The target is the bacterial divalent-cation tolerance protein CutA: MTPKFSLLYTTFPNEEEAVRISRDLLEKRLVACANILGKMKSLYLWEEQLEENKEIAVLLKTTGENVSEVIKILQELHSYETPAILEIPIQRGGEPFLKWVRESVR

The starting nanobody, numbered sequentially along its chain, is: EVQLVESGGGLVQPGGSLRLSCVGSGRNFSKYAVGWYRQAPGQEPEFLARITHRGITFYADSVKGRFTISRDLAKSTVYLQMDYLKPEDTAVYYCNAIRGRGANDAWGQGTQVTVSS

Folding the sequences together gives this model.
Amino acid sequence: MTPKFSLLYTTFPNEEEAVRISRDLLEKRLVACANILGKMKSLYLWEEQLEENKEIAVLLKTTGENVSEVIKILQELHSYETPAILEIPIQRGGEPFLKWVRESVR
Amino acid sequence: EVQLVESGGGLVQPGGSLRLSCVGSGRNFSKYAVGWYRQAPGQEPEFLARITHRGITFYADSVKGRFTISRDLAKSTVYLQMDYLKPEDTAVYYCNAIRGRGANDAWGQGTQVTVSS
Repeated sequence: MTPKFSLLYTTFPNEEEAVRISRDLLEKRLVACANILGKMKSLYLWEEQLEENKEIAVLLKTTGENVSEVIKILQELHSYETPAILEIPIQRGGEPFLKWVRESVR
Repeated sequence: EVQLVESGGGLVQPGGSLRLSCVGSGRNFSKYAVGWYRQAPGQEPEFLARITHRGITFYADSVKGRFTISRDLAKSTVYLQMDYLKPEDTAVYYCNAIRGRGANDAWGQGTQVTVSS
């Protein structure tokens, strides 16, 4: 079942890419808002070694109907070979804000 | 780990053209996105262009229409064709390769481009 609203979480190697791709999605009216968070430390295991990297996290707010297209565009434009692109369904939110999200997108 | 070597810089007159090359060595260079940046003395580095592992290209507004990024997978090389060069294009040009998880970003040593009469 498609949620009415969703967040999309993704990460980028730097702020330039985060802003550029977010702007493209906003201009296409596929997302209502992009929150570009500061540099974060990412920890993970790679080939049984603990790796540490700095990335930029982005939260995108949109309607559930737009999620598939947003994921497609992110996969096409992303500089990472295997980017993190995750949908987080929004079960509930403040009505005035959710109304604004719906009105801001296709 | 990928290593990058830039070449093709030099002195050129305003209005002229140069083609920069970024040769990648190491396993899986084809899976990296490759970008070009430049830095003039006393300035912050400026993003110019990138080509992704899927072949999608992006350009900064300052160079759109004058610069073209392209990739030859067989030669493990990414090119930056620079046309209609202006004095403000004078800088050291760097290529950069990004893949994400399990791979550090790679940078070249830089190549000088000077646009002057």

Every structure and outcome here is a computed prediction, and none has been tested by experiment.

We begin with a mutant carrying I56V and N104H, and predicted affinity decreases. In the binder's CDR2 loop, Ile56 grazes the target's Glu76 and Leu77, while the shorter valine reaches only Glu76. In CDR3, Asn104 has no stable partner, and histidine adds a hydrogen bond to target Glu51. These contacts don't readily explain the drop, and the starting sequence remains our working design.

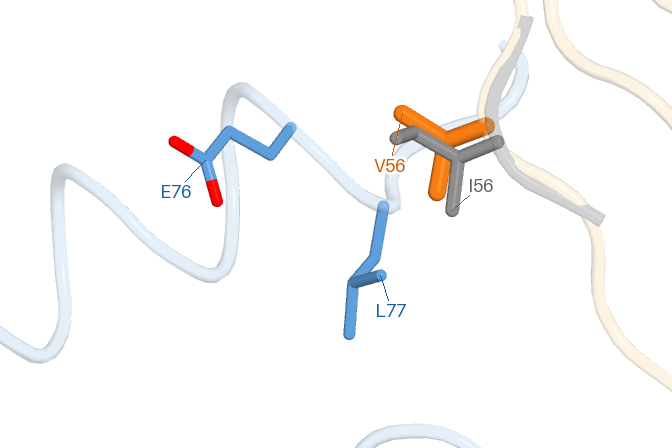
I56V beside target Glu76 and Leu77, with the old side chain gray, the new one orange and target residues blue. Each close-up shows one of several predicted models, with close polar atoms joined by dashes; the text goes by what most predictions agree on, which may be fewer bonds.

With A33Q and R54N, predicted affinity falls sharply. Ala33 in CDR1 rests against target Ser79, and Arg54 in CDR2 hydrogen-bonds to the backbone of target Gln75. The mutant cannot be placed reliably on CutA. Glutamine may crowd the first site, or asparagine may be too short for the second.

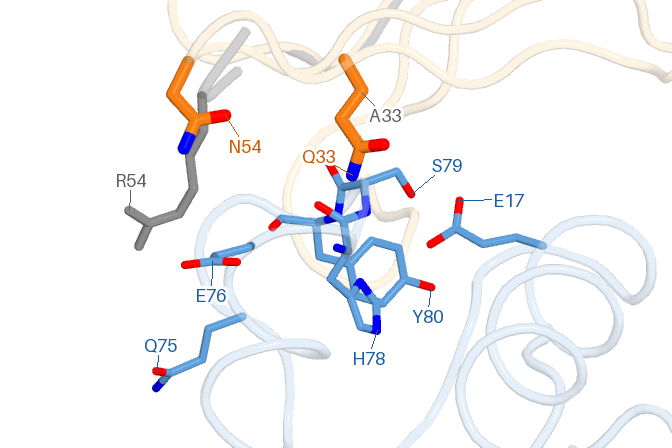
R54N and A33Q overlaid on the earlier pose, near target Gln75, Glu76 and Ser79.

The next mutant, I56A with G102S, is predicted to bind more weakly. Its placement is uncertain, but alanine could forfeit the light contacts of Ile56. In CDR3, Gly102 brushes target Tyr44, Trp46 and Glu51, and serine could restrict the loop there.

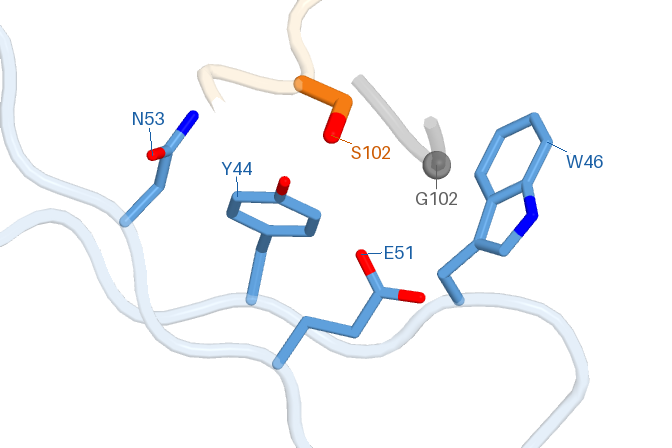
G102S overlaid on the earlier pose, near target Tyr44, Trp46, Glu51 and Asn53.

Pairing H53M with R54Y is strongly disfavored by the calculation. His53 in CDR2 lies against target Glu81, while its neighbor Arg54 bonds to the target backbone. No dependable arrangement emerges for the mutant, perhaps because more hydrophobic side chains suit this polar patch poorly.

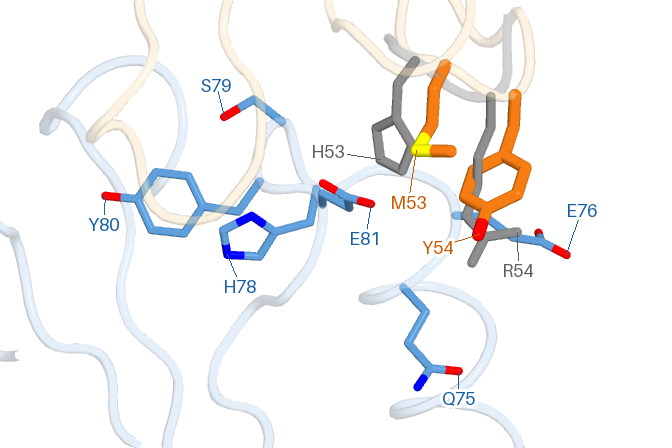
H53M and R54Y near target Gln75, Ser79 and Glu81.

Now take I56V alone: predicted affinity is essentially unchanged. Valine grazes target Glu76 and Leu77 just as isoleucine does, so one methyl group seems dispensable. That points to N104H, alone or in combination, as the source of the first mutant's loss. We keep the starting design.

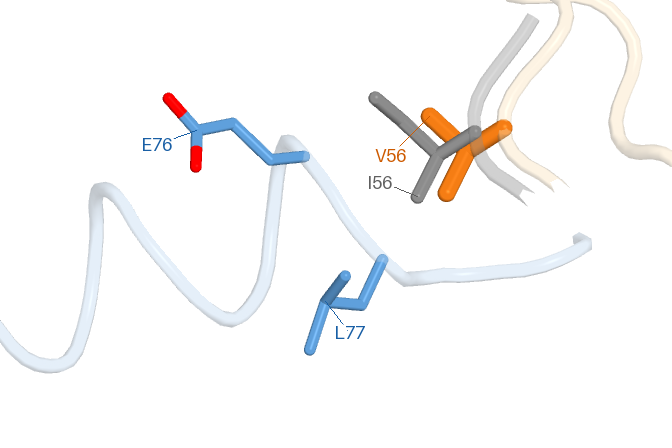
I56V beside target Glu76 and Leu77.

For R54Y with G102H, predicted affinity is much lower. Tyrosine removes the arginine that bonds to target Gln75, and histidine puts a ring where the binder's glycine skims target Tyr44 and Trp46. Either might explain why the mutant has no well-defined position.

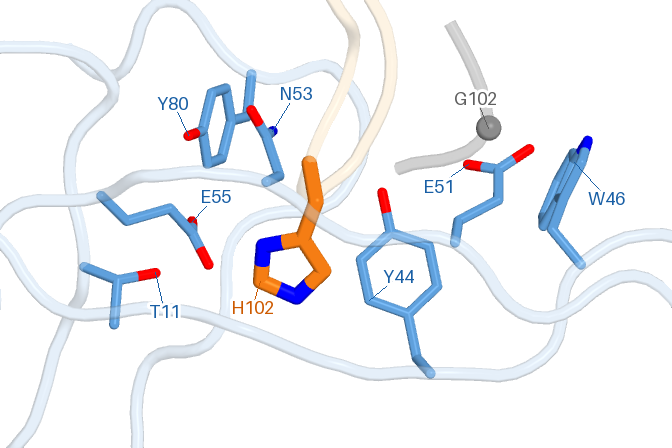
G102H overlaid on the earlier pose, near target Tyr44, Trp46 and Glu51.

Combine I98E with G102P, and predicted affinity falls steeply. Ile98 in CDR3 nestles against target Pro13, Ser79 and Tyr80. Glutamate would bring a charge to those rings, and proline would constrain the loop's backbone. Without a trustworthy complex, both explanations remain guesses.

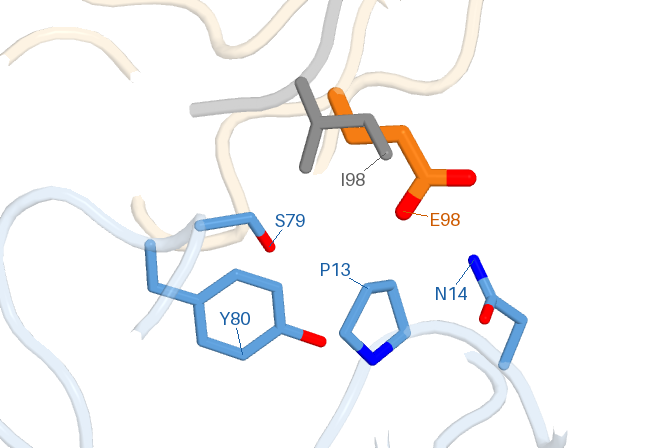
I98E among target Pro13, Asn14, Ser79 and Tyr80.

The mutant with I56R and I98Q is predicted to bind far more weakly. Both changes replace a hydrophobic side chain, one near target Leu77 and the other against target Pro13 and Tyr80. No clear binding mode results, plausibly because polar groups replace that packing poorly.

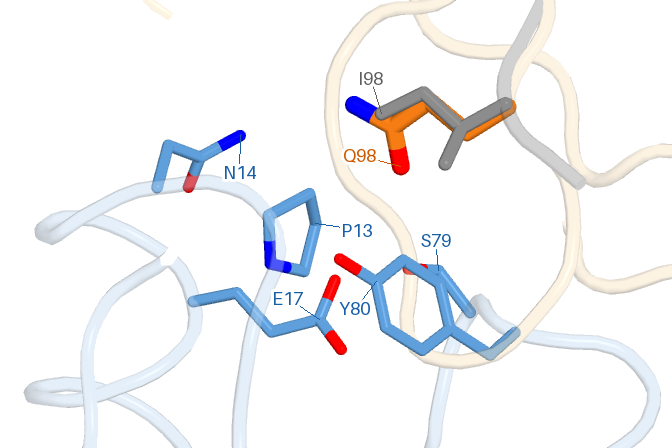
I98Q overlaid on the earlier pose, near target Pro13, Ser79 and Tyr80.

With the single change K31Y, predicted affinity decreases greatly. Lys31 in CDR1 leans on target Glu81 and forms a salt bridge with it. Tyrosine has no positive charge to offer, and the mutant's placement becomes unreliable, suggesting that this pairing helps anchor the starting design.

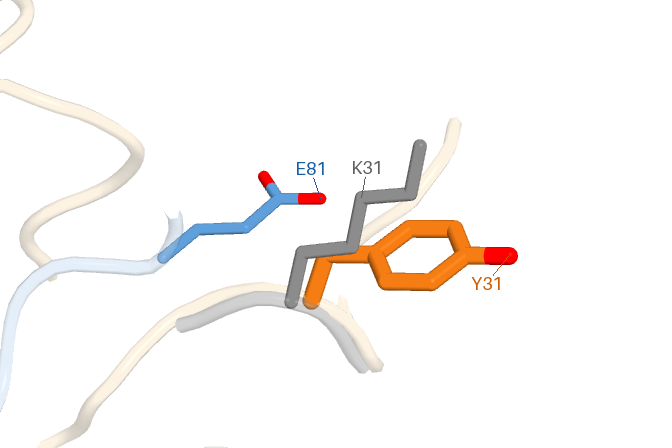
K31Y beside target Glu81.

Next, A33Q together with G102L is heavily disfavored by the calculation. Two tiny binder residues, one against target Ser79 and one near target Trp46, become much larger. Crowding is a reasonable suspicion, though the modelled complex is too uncertain to show it.

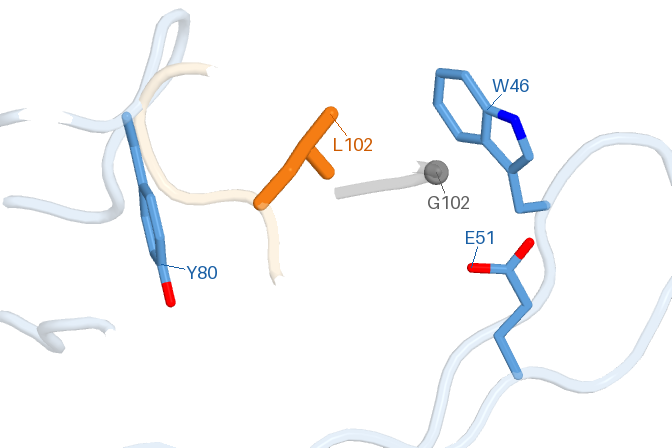
G102L overlaid on the earlier pose, near target Trp46, Glu51 and Tyr80.

When I56V comes with D105I, predicted affinity rises. Position 105 in CDR3 makes no lasting target contact as either residue, yet the binder shifts. Its Val56 now sits against target Leu77, its Thr52 meets target Ser79, and its Phe58 gains target Glu17 and Ile21. Meanwhile, binder Lys31 lets go of target Glu81, and binder Arg50 loses its salt bridge to target Glu16.

Since I56V alone made little difference, D105I probably matters, possibly in concert with it. Removing a negative charge may help against such a glutamate-rich surface, or may reshape the loop. This mutant becomes the working design.

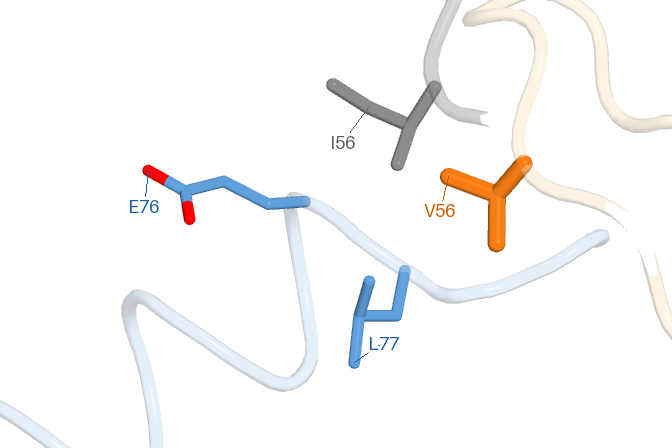
I56V beside target Glu76 and Leu77.

On that background we try R50K with R99G, and predicted affinity is far lower. Arg50 in CDR2 lies against target Pro13, hydrogen-bonds to Asn14 and pairs with Glu17, while Arg99 in CDR3 forms a salt bridge to target Glu47. Lysine keeps the charge but lacks arginine's broad bonding group, and glycine has neither. Either loss could be why the mutant finds no convincing fit.

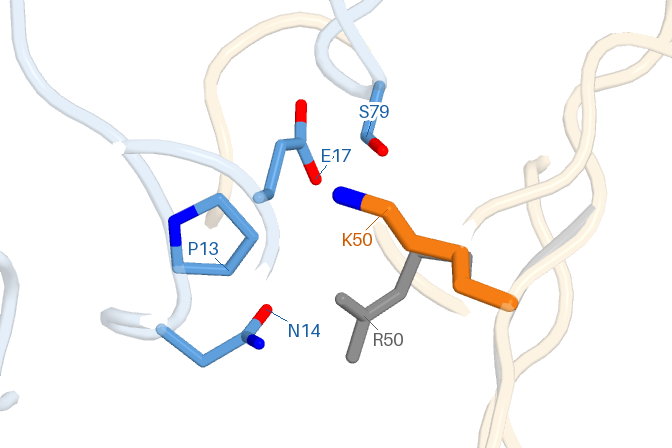
R50K overlaid on the earlier pose, near target Pro13, Asn14 and Glu17.

We return to N104H, now by itself, and the mutant is predicted to bind more tightly. In the working design, Asn104 makes a backbone hydrogen bond with target Tyr44 and rests on Trp46, whereas histidine only grazes target Asn53. The contacts don't explain the gain. This same change was part of a disfavored mutant earlier, so its effect seems to depend on the background. It joins I56V and D105I in the working design.

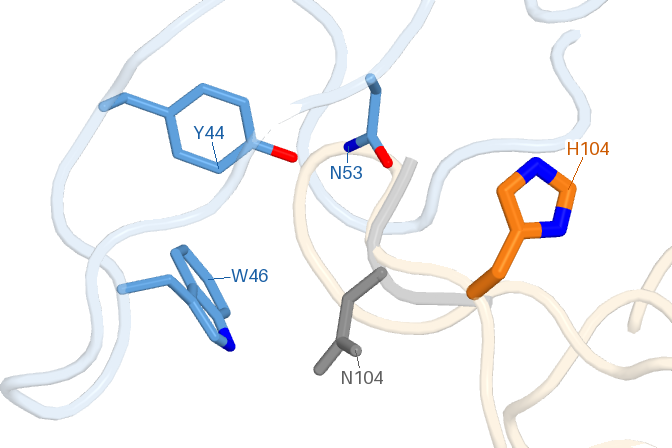
N104H near target Tyr44, Trp46 and Asn53.

Adding F58L and A103D makes predicted affinity fall sharply. Phe58 in CDR2 spreads across target Glu17, Arg20 and Ile21. Ala103 in CDR3 makes a backbone hydrogen bond with target Tyr44 and touches Glu51. The mutant's geometry is unresolved, but leucine may cover less surface, and aspartate may be repelled by Glu51.

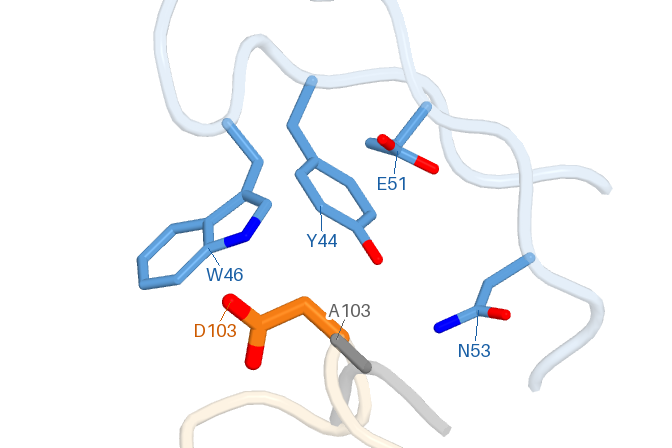
A103D near target Tyr44, Trp46, Glu51 and Asn53.

R50H on its own gives a mutant predicted to bind much more weakly. Histidine keeps the hydrogen bond to target Asn14 but loses the Pro13 contact and the Glu17 salt bridge. Farther away, binder His104 gains target Trp46, but binder Arg99 parts from target Glu47, and binder Arg101 leaves target Tyr44 and Trp46. Arginine's reach and charge at position 50 appear to support the wider interface.

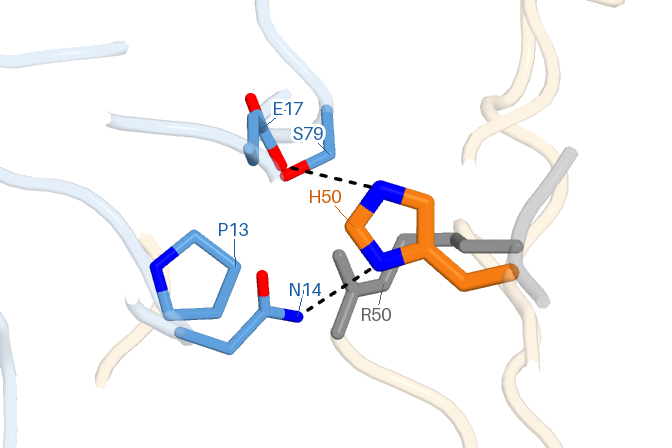
R50H near target Pro13, Asn14, Glu17 and Ser79.

With H104R, predicted affinity decreases steeply. Locally, arginine only adds a glancing contact with target Glu51 to the one with Asn53. Elsewhere, binder Arg50 loses target Pro13 and Asn14. Target Arg20 trades its hydrogen bond with binder Thr57 for one with Tyr59 and a salt bridge with Asp61, and comes near the binder's like-charged Lys64. This rearrangement may be the cost, and His104 stays.

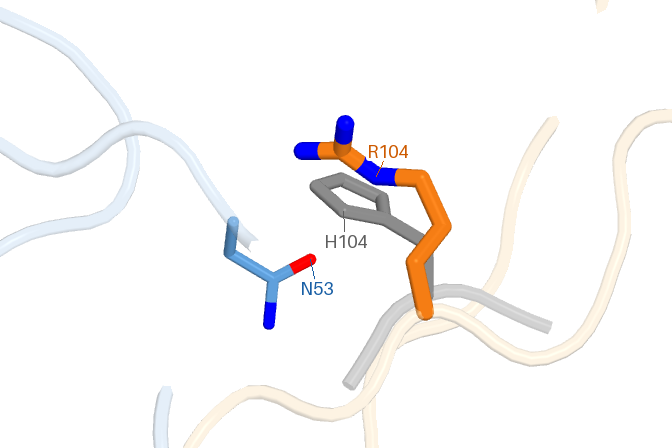
H104R beside target Asn53.

The best design overall therefore carries I56V, N104H and D105I. Its predicted affinity is far higher than that of the start, and its interface is modelled with moderate confidence.

Its sequence is: EVQLVESGGGLVQPGGSLRLSCVGSGRNFSKYAVGWYRQAPGQEPEFLARITHRGVTFYADSVKGRFTISRDLAKSTVYLQMDYLKPEDTAVYYCNAIRGRGAHIAWGQGTQVTVSS

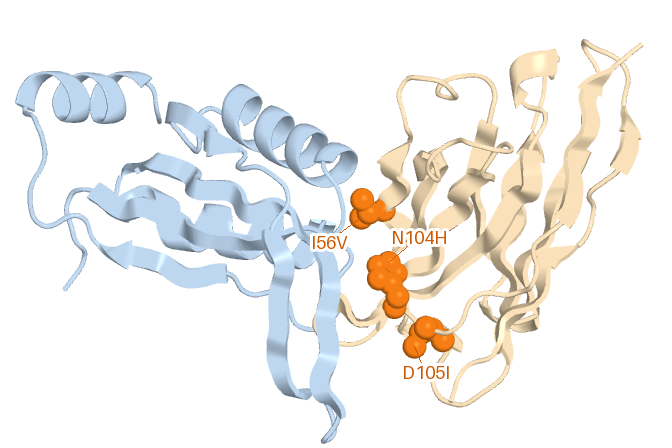
The final complex, with the target pale blue, the binder pale orange and side chains that differ from the start as orange spheres.

So what does CutA want from a binder? The predictions favor arginines placed to reach its acidic residues. The clearest case is binder Arg50 at target Glu17, where histidine substitutes poorly. In the final model, binder Arg99 also pairs with target Glu47 and Glu51, and binder Arg101 pairs with target Glu55 while lying against Tyr44 and Trp46.

They also favor hydrophobic packing, with binder Ile98 on target Pro13 and Tyr80, binder Phe58 on the target helix bearing Ile21, and binder Val56 on target Leu77. Small residues appear to suit binder positions 33, 102 and 103, and the backbone at 100, 102 and 103 supplies hydrogen bonds. Much of this evidence comes from paired changes, so the individual preferences are tentative.

At positions 104 and 105, the predictions favor histidine together with isoleucine, although neither does much directly at the interface. They argue against bulk at the small positions, polar residues at 98, and treating positive charge as helpful everywhere: even beside a target glutamate, arginine at 104 is strongly disfavored.